Researcher: The target is an Ig-like domain-containing protein from Euteleosteomorpha, possibly just one domain of it: MLCHALFLVPRHATTLHLGPSGSRAPRLTAGDSISPDQDQLTGTEGKSVTMKCNYQTDYTPRLYWYKHDSDLQALQFILWKRAKGSTDEHIPDKRYESRTTDTSTELIIRELTLADTALYYCAIDTQ

The starting design is a 66-residue minibinder: QDLEAFAEAFRRAFIEAFGSARLRNVRVQARPEPRDGFVYLRLLVEYERDGRPFTMRLRFYVGPAQ

In silico complex, binder last:
């Protein structure tokens, strides 16, 4: 019996309109930004999966990963790791790993199970 | 309301991940932040640790603007 885990990078849960009251365009300054590389990922039970978010910043912020279990409406902290390949990190659960570069953060989940199917969020510390 | 529910979910997650007897008065505000065709959630997290106040600001990617 082979099962696939489906991992979704966040898609939604906005409650308010996104009206054209946006800031300036074009924005050439480096407002801190982060976005996923792919909208959906799948994996094979027992194997690893890597999901990736790209970011842009002028400093070395902490980069966070969270998991949202839609059945329970519960958000779970997974890890943070400082940008640019720093060794500064906090990863309590050993099934998770993270790598950072100048422009990306990765979440690696080892030994996948069906319980890993969830919405995963990446976030950037904006200080 | 969805923003308040997300803020409460984050507050619980923050306490679960970093909570202890030393952590008090965790408050979380979440607001949408549309940018360049995408939507982010901006979170302001205020808390006390060992009697000292702290603030953390996060930006979550939510998805493309509608």
């Amino acid at each position: 019996m082979l099962c696939h885990a489906l991992f979704l990078v966040p898609r939604h849960a906005t409650t308010l309109h996104l009206g054209p009251s946006g800031s300036r365009a074009p924005r050439l300054t480096a407002g801190d930004s982060i976005s996923p590389d792919q909208d959906q990922l799948t994996g094979t039970e027992g194997k690893s999966v890597t999901m990736k978010c790209n970011y842009q910043t002028d400093y070395t912020p902490r980069l966070y990963w969270y998991k949202h279990d839609s059945d329970l409406q519960a958000l779970q902290f997974i890890l943070w790791k400082r940008a640019k390949g720093s060794t500064d990190e906090h990863i309590p659960d050993k099934r998770y790993e993270s790598r950072t570069t100048d422009t990306s953060t990765e979440l690696i989940i080892r030994e996948l199970t069906l319980a890993d199917t969830a919405l995963y969020y990446c976030a950037i510390d904006t200080q | 309301q969805d923003l308040e529910a997300f803020a409460e979910a984050f507050r619980r997650a923050f306490i679960e991940a970093f909570g202890s007897a030393r952590l008090r008065n965790v408050r979380v505000q979440a607001r949408p932040e549309p940018r360049d065709g995408f939507v982010y959630l901006r979170l302001l997290v205020e808390y006390e640790r060992d009697g000292r106040p702290f603030t953390m600001r996060l930006r979550f990617y939510v998805g493309p603007a509608q």

Where do they meet?

Modeller: The binder's third strand pairs backbone to backbone with the target around Ile124 and Thr126, laying Leu58 and Phe60 against the target's Tyr64, Tyr66 and Tyr121. The binder's first helix covers target Leu75 and Phe77. All structures and outcomes here are computed predictions, not measurements.

Researcher: What does leucine in place of the binder's Ala9 do?

Modeller: Computed binding is essentially unchanged, so the starting design stays. Ala9, on the helix, only grazes target Leu75. Leucine offers more hydrophobic surface, but its design has no reliable pose to show whether that surface is used.

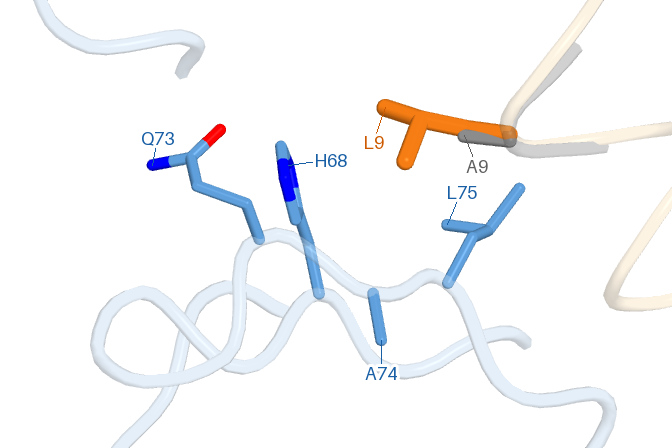
Leucine in place of Ala9 near target Ala74 and Leu75, with the old side chain gray, the new one orange and target residues blue. The close-ups each come from a single predicted structure, whose polar contacts are dashed; the text goes by what most predictions agree on, which may be fewer bonds.

Researcher: And isoleucine in place of Met56, on the third strand?

Modeller: That ranks worse. Methionine brushes target Tyr64, while the isoleucine design cannot be placed with confidence. A stiffer side chain, branched next to the backbone, may fit less easily here.

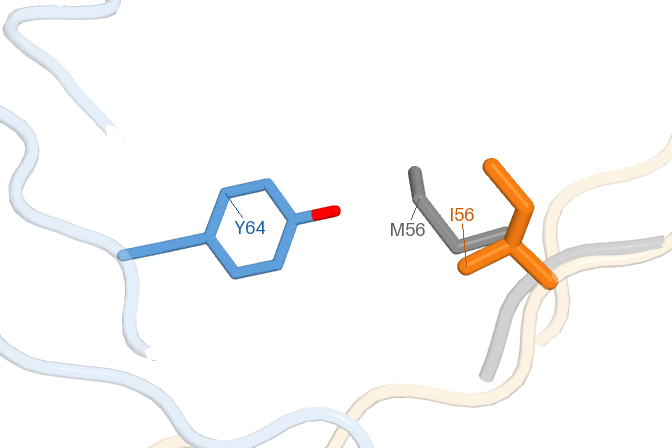
Isoleucine in place of Met56, overlaid on the earlier pose beside target Tyr64.

Researcher: What about asparagine in place of Phe18, with leucine in place of Val62?

Modeller: The pair is expected to hurt. The binder's Phe18 rests in a loop against target Phe77 and His90, while Val62, on the third strand, has no lasting contact. The new pose is uncertain, and neither mutation can be blamed individually.

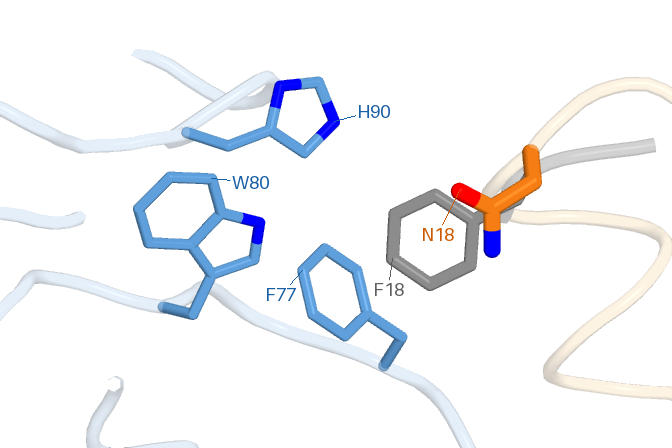
Asparagine in place of Phe18, overlaid on the earlier pose near target Phe77, Trp80 and His90.

Researcher: How does tryptophan in place of Phe60 fare?

Modeller: The modelled interface deteriorates. Phe60 nestles among target Tyr66, Tyr121 and Ala123. Tryptophan gives no dependable pose, and I infer that its double ring is too large for that space.

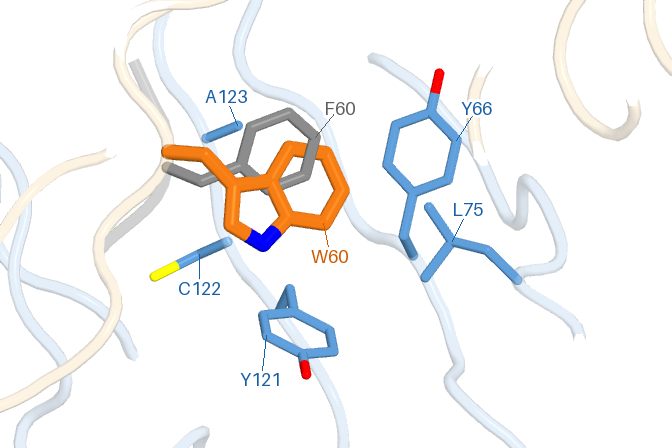
Tryptophan in place of Phe60, overlaid on the earlier pose among target Tyr66, Tyr121 and Ala123.

Researcher: Suppose we put isoleucine in place of Phe10 and tyrosine in place of Arg35?

Modeller: Computed binding goes down. The helix's Phe10 lies against target Tyr66 and Leu75, and Arg35 reaches from a binder loop to hydrogen-bond with the backbone of target Asp32. Losing either the ring or that bond could matter, but the new placement is unresolved.

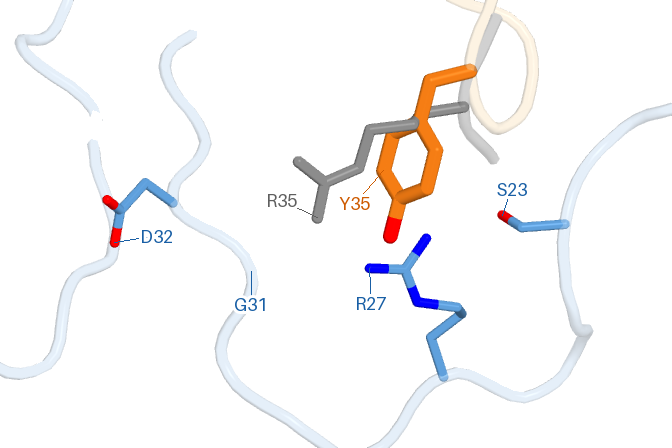
Tyrosine in place of Arg35, overlaid on the earlier pose near target Gly31 and Asp32.

Researcher: What about leucine in place of Asp2 and valine in place of Ala9, both on the helix?

Modeller: Together they are computed to be unfavorable, with no settled pose. Asp2 has no regular target contact and Ala9 hardly meets Leu75, so the contacts explain little. Valine suits helices less than alanine does, which may contribute.

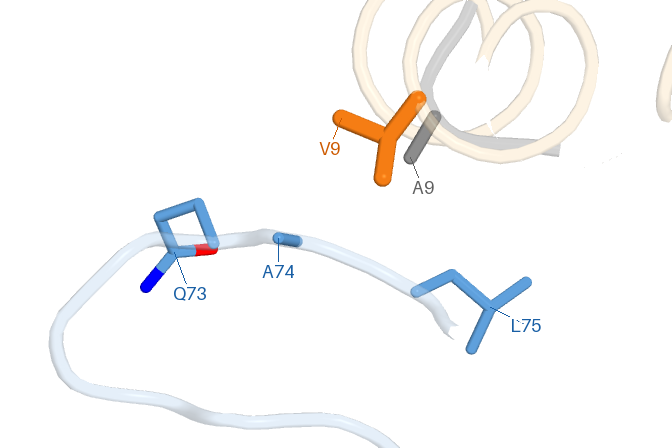
Valine in place of Ala9, overlaid on the earlier pose near target Gln73, Ala74 and Leu75.

Researcher: And phenylalanine in place of both Leu58 and Tyr61?

Modeller: This design ranks worse. On the third strand, Leu58 sits against target Tyr64 and Asp125, and Tyr61 against Ser35 and Pro36. One mutation adds bulk and the other removes a hydroxyl. Either might be responsible, and the pose is too doubtful to say more.

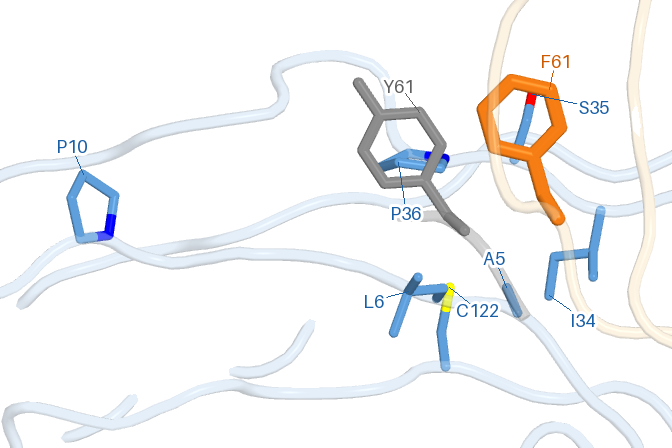
Phenylalanine in place of Tyr61 near target Ile34, Ser35 and Pro36.

Researcher: What happens with leucine in place of Met56?

Modeller: The modelled interface improves, making this the best design so far. The binder shifts, and Leu56 lightly touches target Asp125 as well as the Tyr64 that methionine reached. Leucine branches farther from the backbone than isoleucine, so shape probably matters more here than hydrophobicity alone.

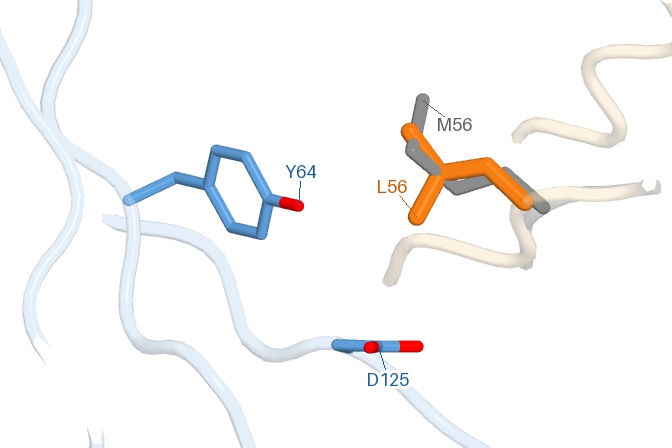
Leucine in place of Met56 beside target Tyr64 and Asp125.

Researcher: Building on that, what about aspartate in place of Arg42 and alanine in place of Val62?

Modeller: Computed binding goes up sharply, and both mutations are carried forward. Arg42, on the second strand, hydrogen-bonds to target Thr126, whereas aspartate makes no steady contact. Val62 by now skims target Ala5 and Phe7, and alanine skims Leu2 instead.

As the binder moves, its Arg59 gains packing against target Ile124. Its Tyr40 trades packing and a backbone hydrogen bond at Ile34 for contact with Ser33. Smaller side chains may let the binder settle differently, but neither mutation can take the credit alone.

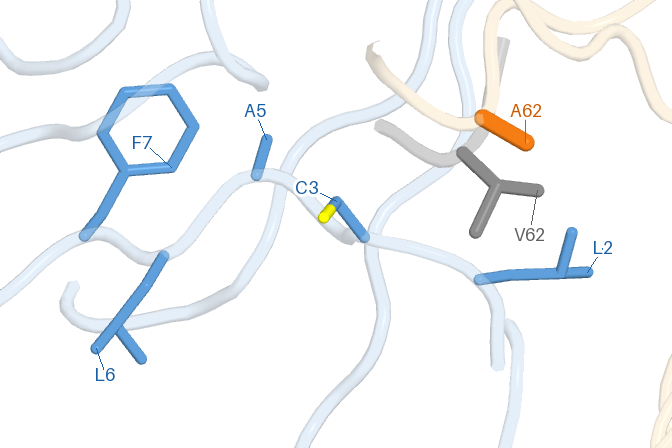
Alanine in place of Val62 near target Leu2, Ala5 and Phe7.

Researcher: What about histidine in place of Arg35, with arginine in place of Leu41?

Modeller: That ranks far below the best design so far, and no clear pose emerges. Arg35 now hydrogen-bonds to the backbone of target Ala30, which the shorter histidine may not reach. Leu41, on the second strand, has no stable target contact, though a charge there could disturb the binder's fold.

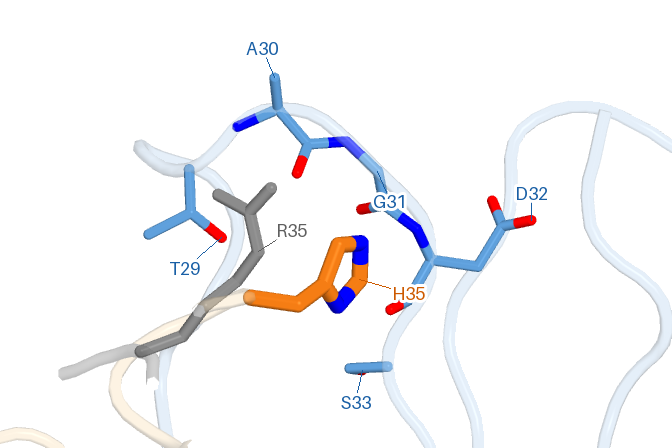
Histidine in place of Arg35, overlaid on the earlier pose near target Ala30, Gly31 and Asp32.

Researcher: And valine in place of Leu56, with aspartate in place of Gly63?

Modeller: These are expected to hurt badly. Leu56 lightly meets target Tyr64 and Asp125, while Gly63, at the same strand's end, holds no contact. Valine branches early like isoleucine, which fits the shape argument, but the pose is unreliable and the aspartate could also be responsible.

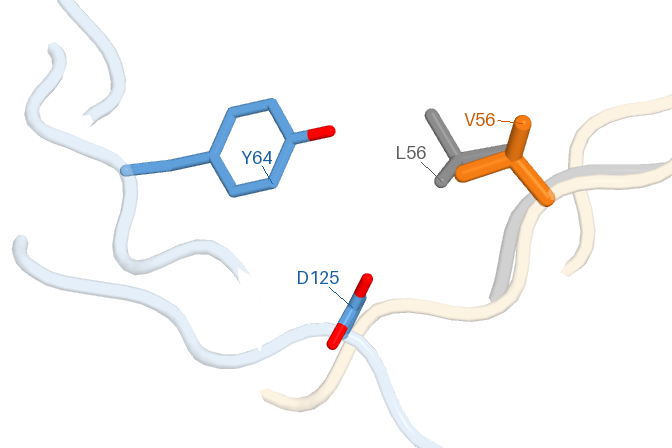
Valine in place of Leu56, overlaid on the earlier pose beside target Tyr64 and Asp125.

Researcher: How about isoleucine in place of Ala17 and phenylalanine in place of Arg35?

Modeller: The modelled interface deteriorates greatly, leaving the placement uncertain. The helix's Ala17 already lies against target Phe77, so isoleucine may crowd it. Phenylalanine's side chain also cannot supply arginine's hydrogen bond to target Ala30.

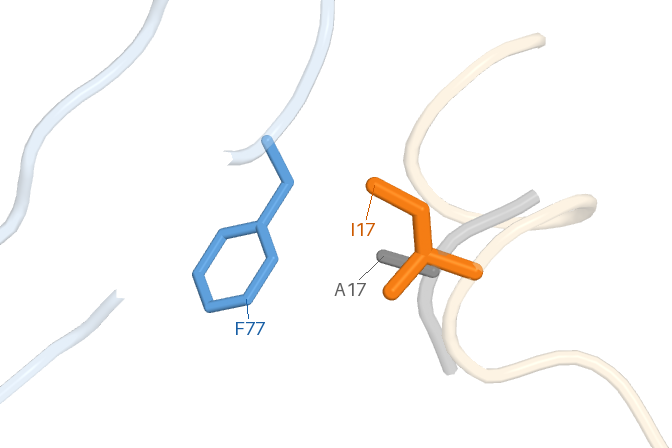
Isoleucine in place of Ala17, overlaid on the earlier pose beside target Phe77.

Researcher: What of valine in place of Ala9 with leucine in place of Pro64?

Modeller: The combination is computed to be strongly unfavorable and yields no trustworthy pose. Ala9 only grazes target Leu75, and Pro64, in the binder's tail, has no persistent contact. The contacts do not explain so large a drop.

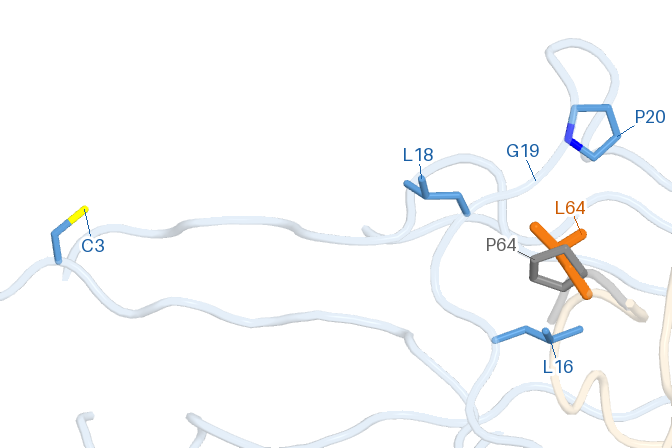
Leucine in place of Pro64 near target Leu16, Leu18 and Pro20.

Researcher: And glycine in place of Ser20?

Modeller: It ranks about level and is not kept. The pose shifts, but neither residue in this binder loop engages the target steadily, so there is little contact to gain or lose.

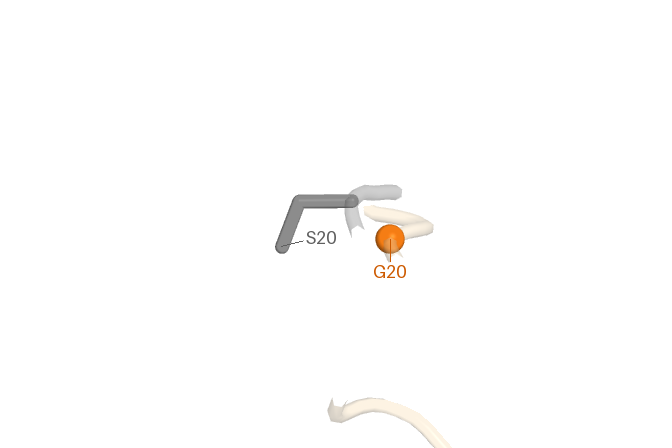
Glycine in place of Ser20, with no target residue close enough to draw.

Researcher: What about valine in place of Tyr40 and asparagine in place of Arg57?

Modeller: Computed binding falls steeply, and the pose is undetermined. Tyr40, on the second strand, leans on target Ser33, which valine may be too short to reach. Arg57 pairs with target Thr126 through its backbone. Asparagine could do that too, but it favors strands less and might loosen the pairing.

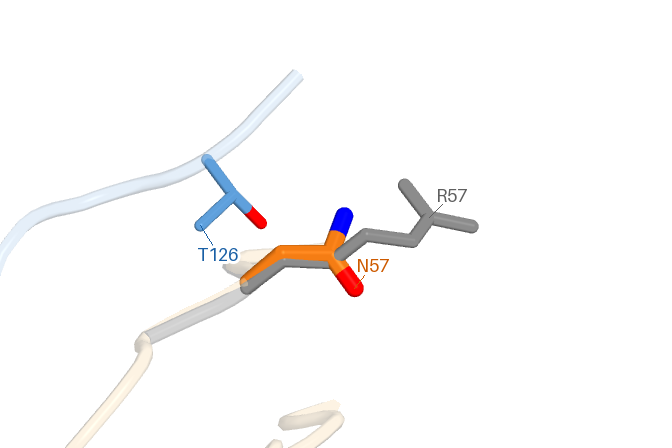
Asparagine in place of Arg57, overlaid on the earlier pose beside target Thr126.

Researcher: And asparagine in place of Phe18, with arginine in place of Pro32?

Modeller: This pair is expected to help, and both are kept. Asparagine gives up Phe18's contacts with target Phe77 and His90, and neither residue at position 32, on the binder's first strand, holds a contact. The binder shifts, bringing its Phe38 against target Ser35 and its Tyr40 back against Ile34, so the gain may be indirect. Asn18 ranked worse earlier, with a different partner mutation and background, so it cannot be called helpful in itself.

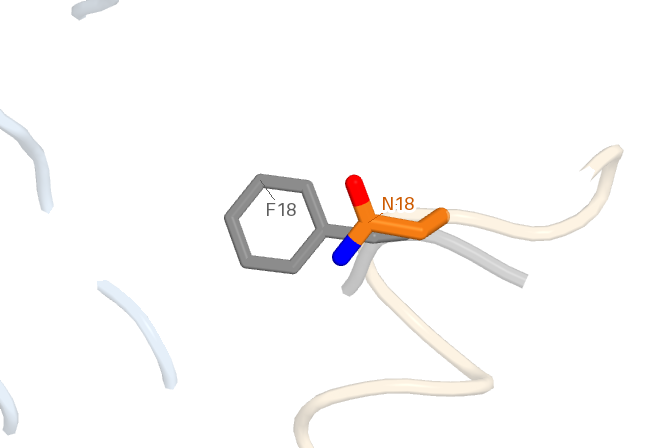
Asparagine in place of Phe18, with the old binder overlaid on the new pose and no target residue close enough to draw.

Researcher: Which design is best overall?

Modeller: That last one, which ranks far better than the start and has a confidently predicted interface. It carries Asn18, Arg32, Asp42, Leu56 and Ala62: QDLEAFAEAFRRAFIEANGSARLRNVRVQARREPRDGFVYLDLLVEYERDGRPFTLRLRFYAGPAQ

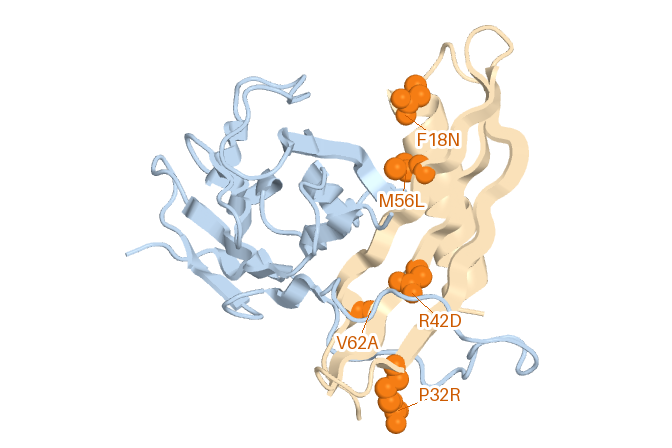
The final complex, with the target pale blue, the binder pale orange and side chains that differ from the start as orange spheres.

Researcher: So what does this target want from a binder?

Modeller: The predictions favor a strand whose backbone pairs with the target's, joining binder Arg57, Arg59 and Tyr61 to target Thr126, Ile124 and Cys122 respectively. Along it they favor leucine at 56 and 58 beside target Tyr64, phenylalanine at 60 among Tyr66, Tyr121 and Ala123, and tyrosine at 61 against Ile34, Ser35 and Pro36. The binder's aromatic Phe38 and Tyr40 extend that patch.

On the helix, they favor the rings of Phe6 and Phe10 over target Leu75, small alanines at 13 and 17 facing Leu75 and Phe77, and Leu3 against target Leu16.

They disfavor tryptophan at 60 and isoleucine at 56. Valine at 9 or 56, rings at 35 and residues larger than valine at 62 also look best avoided, though that evidence comes only from paired mutations. Overall, the predictions favor keeping the paired strand and its aromatic neighbours, while outlying contacts such as those of Phe18 and Arg42 can be given up.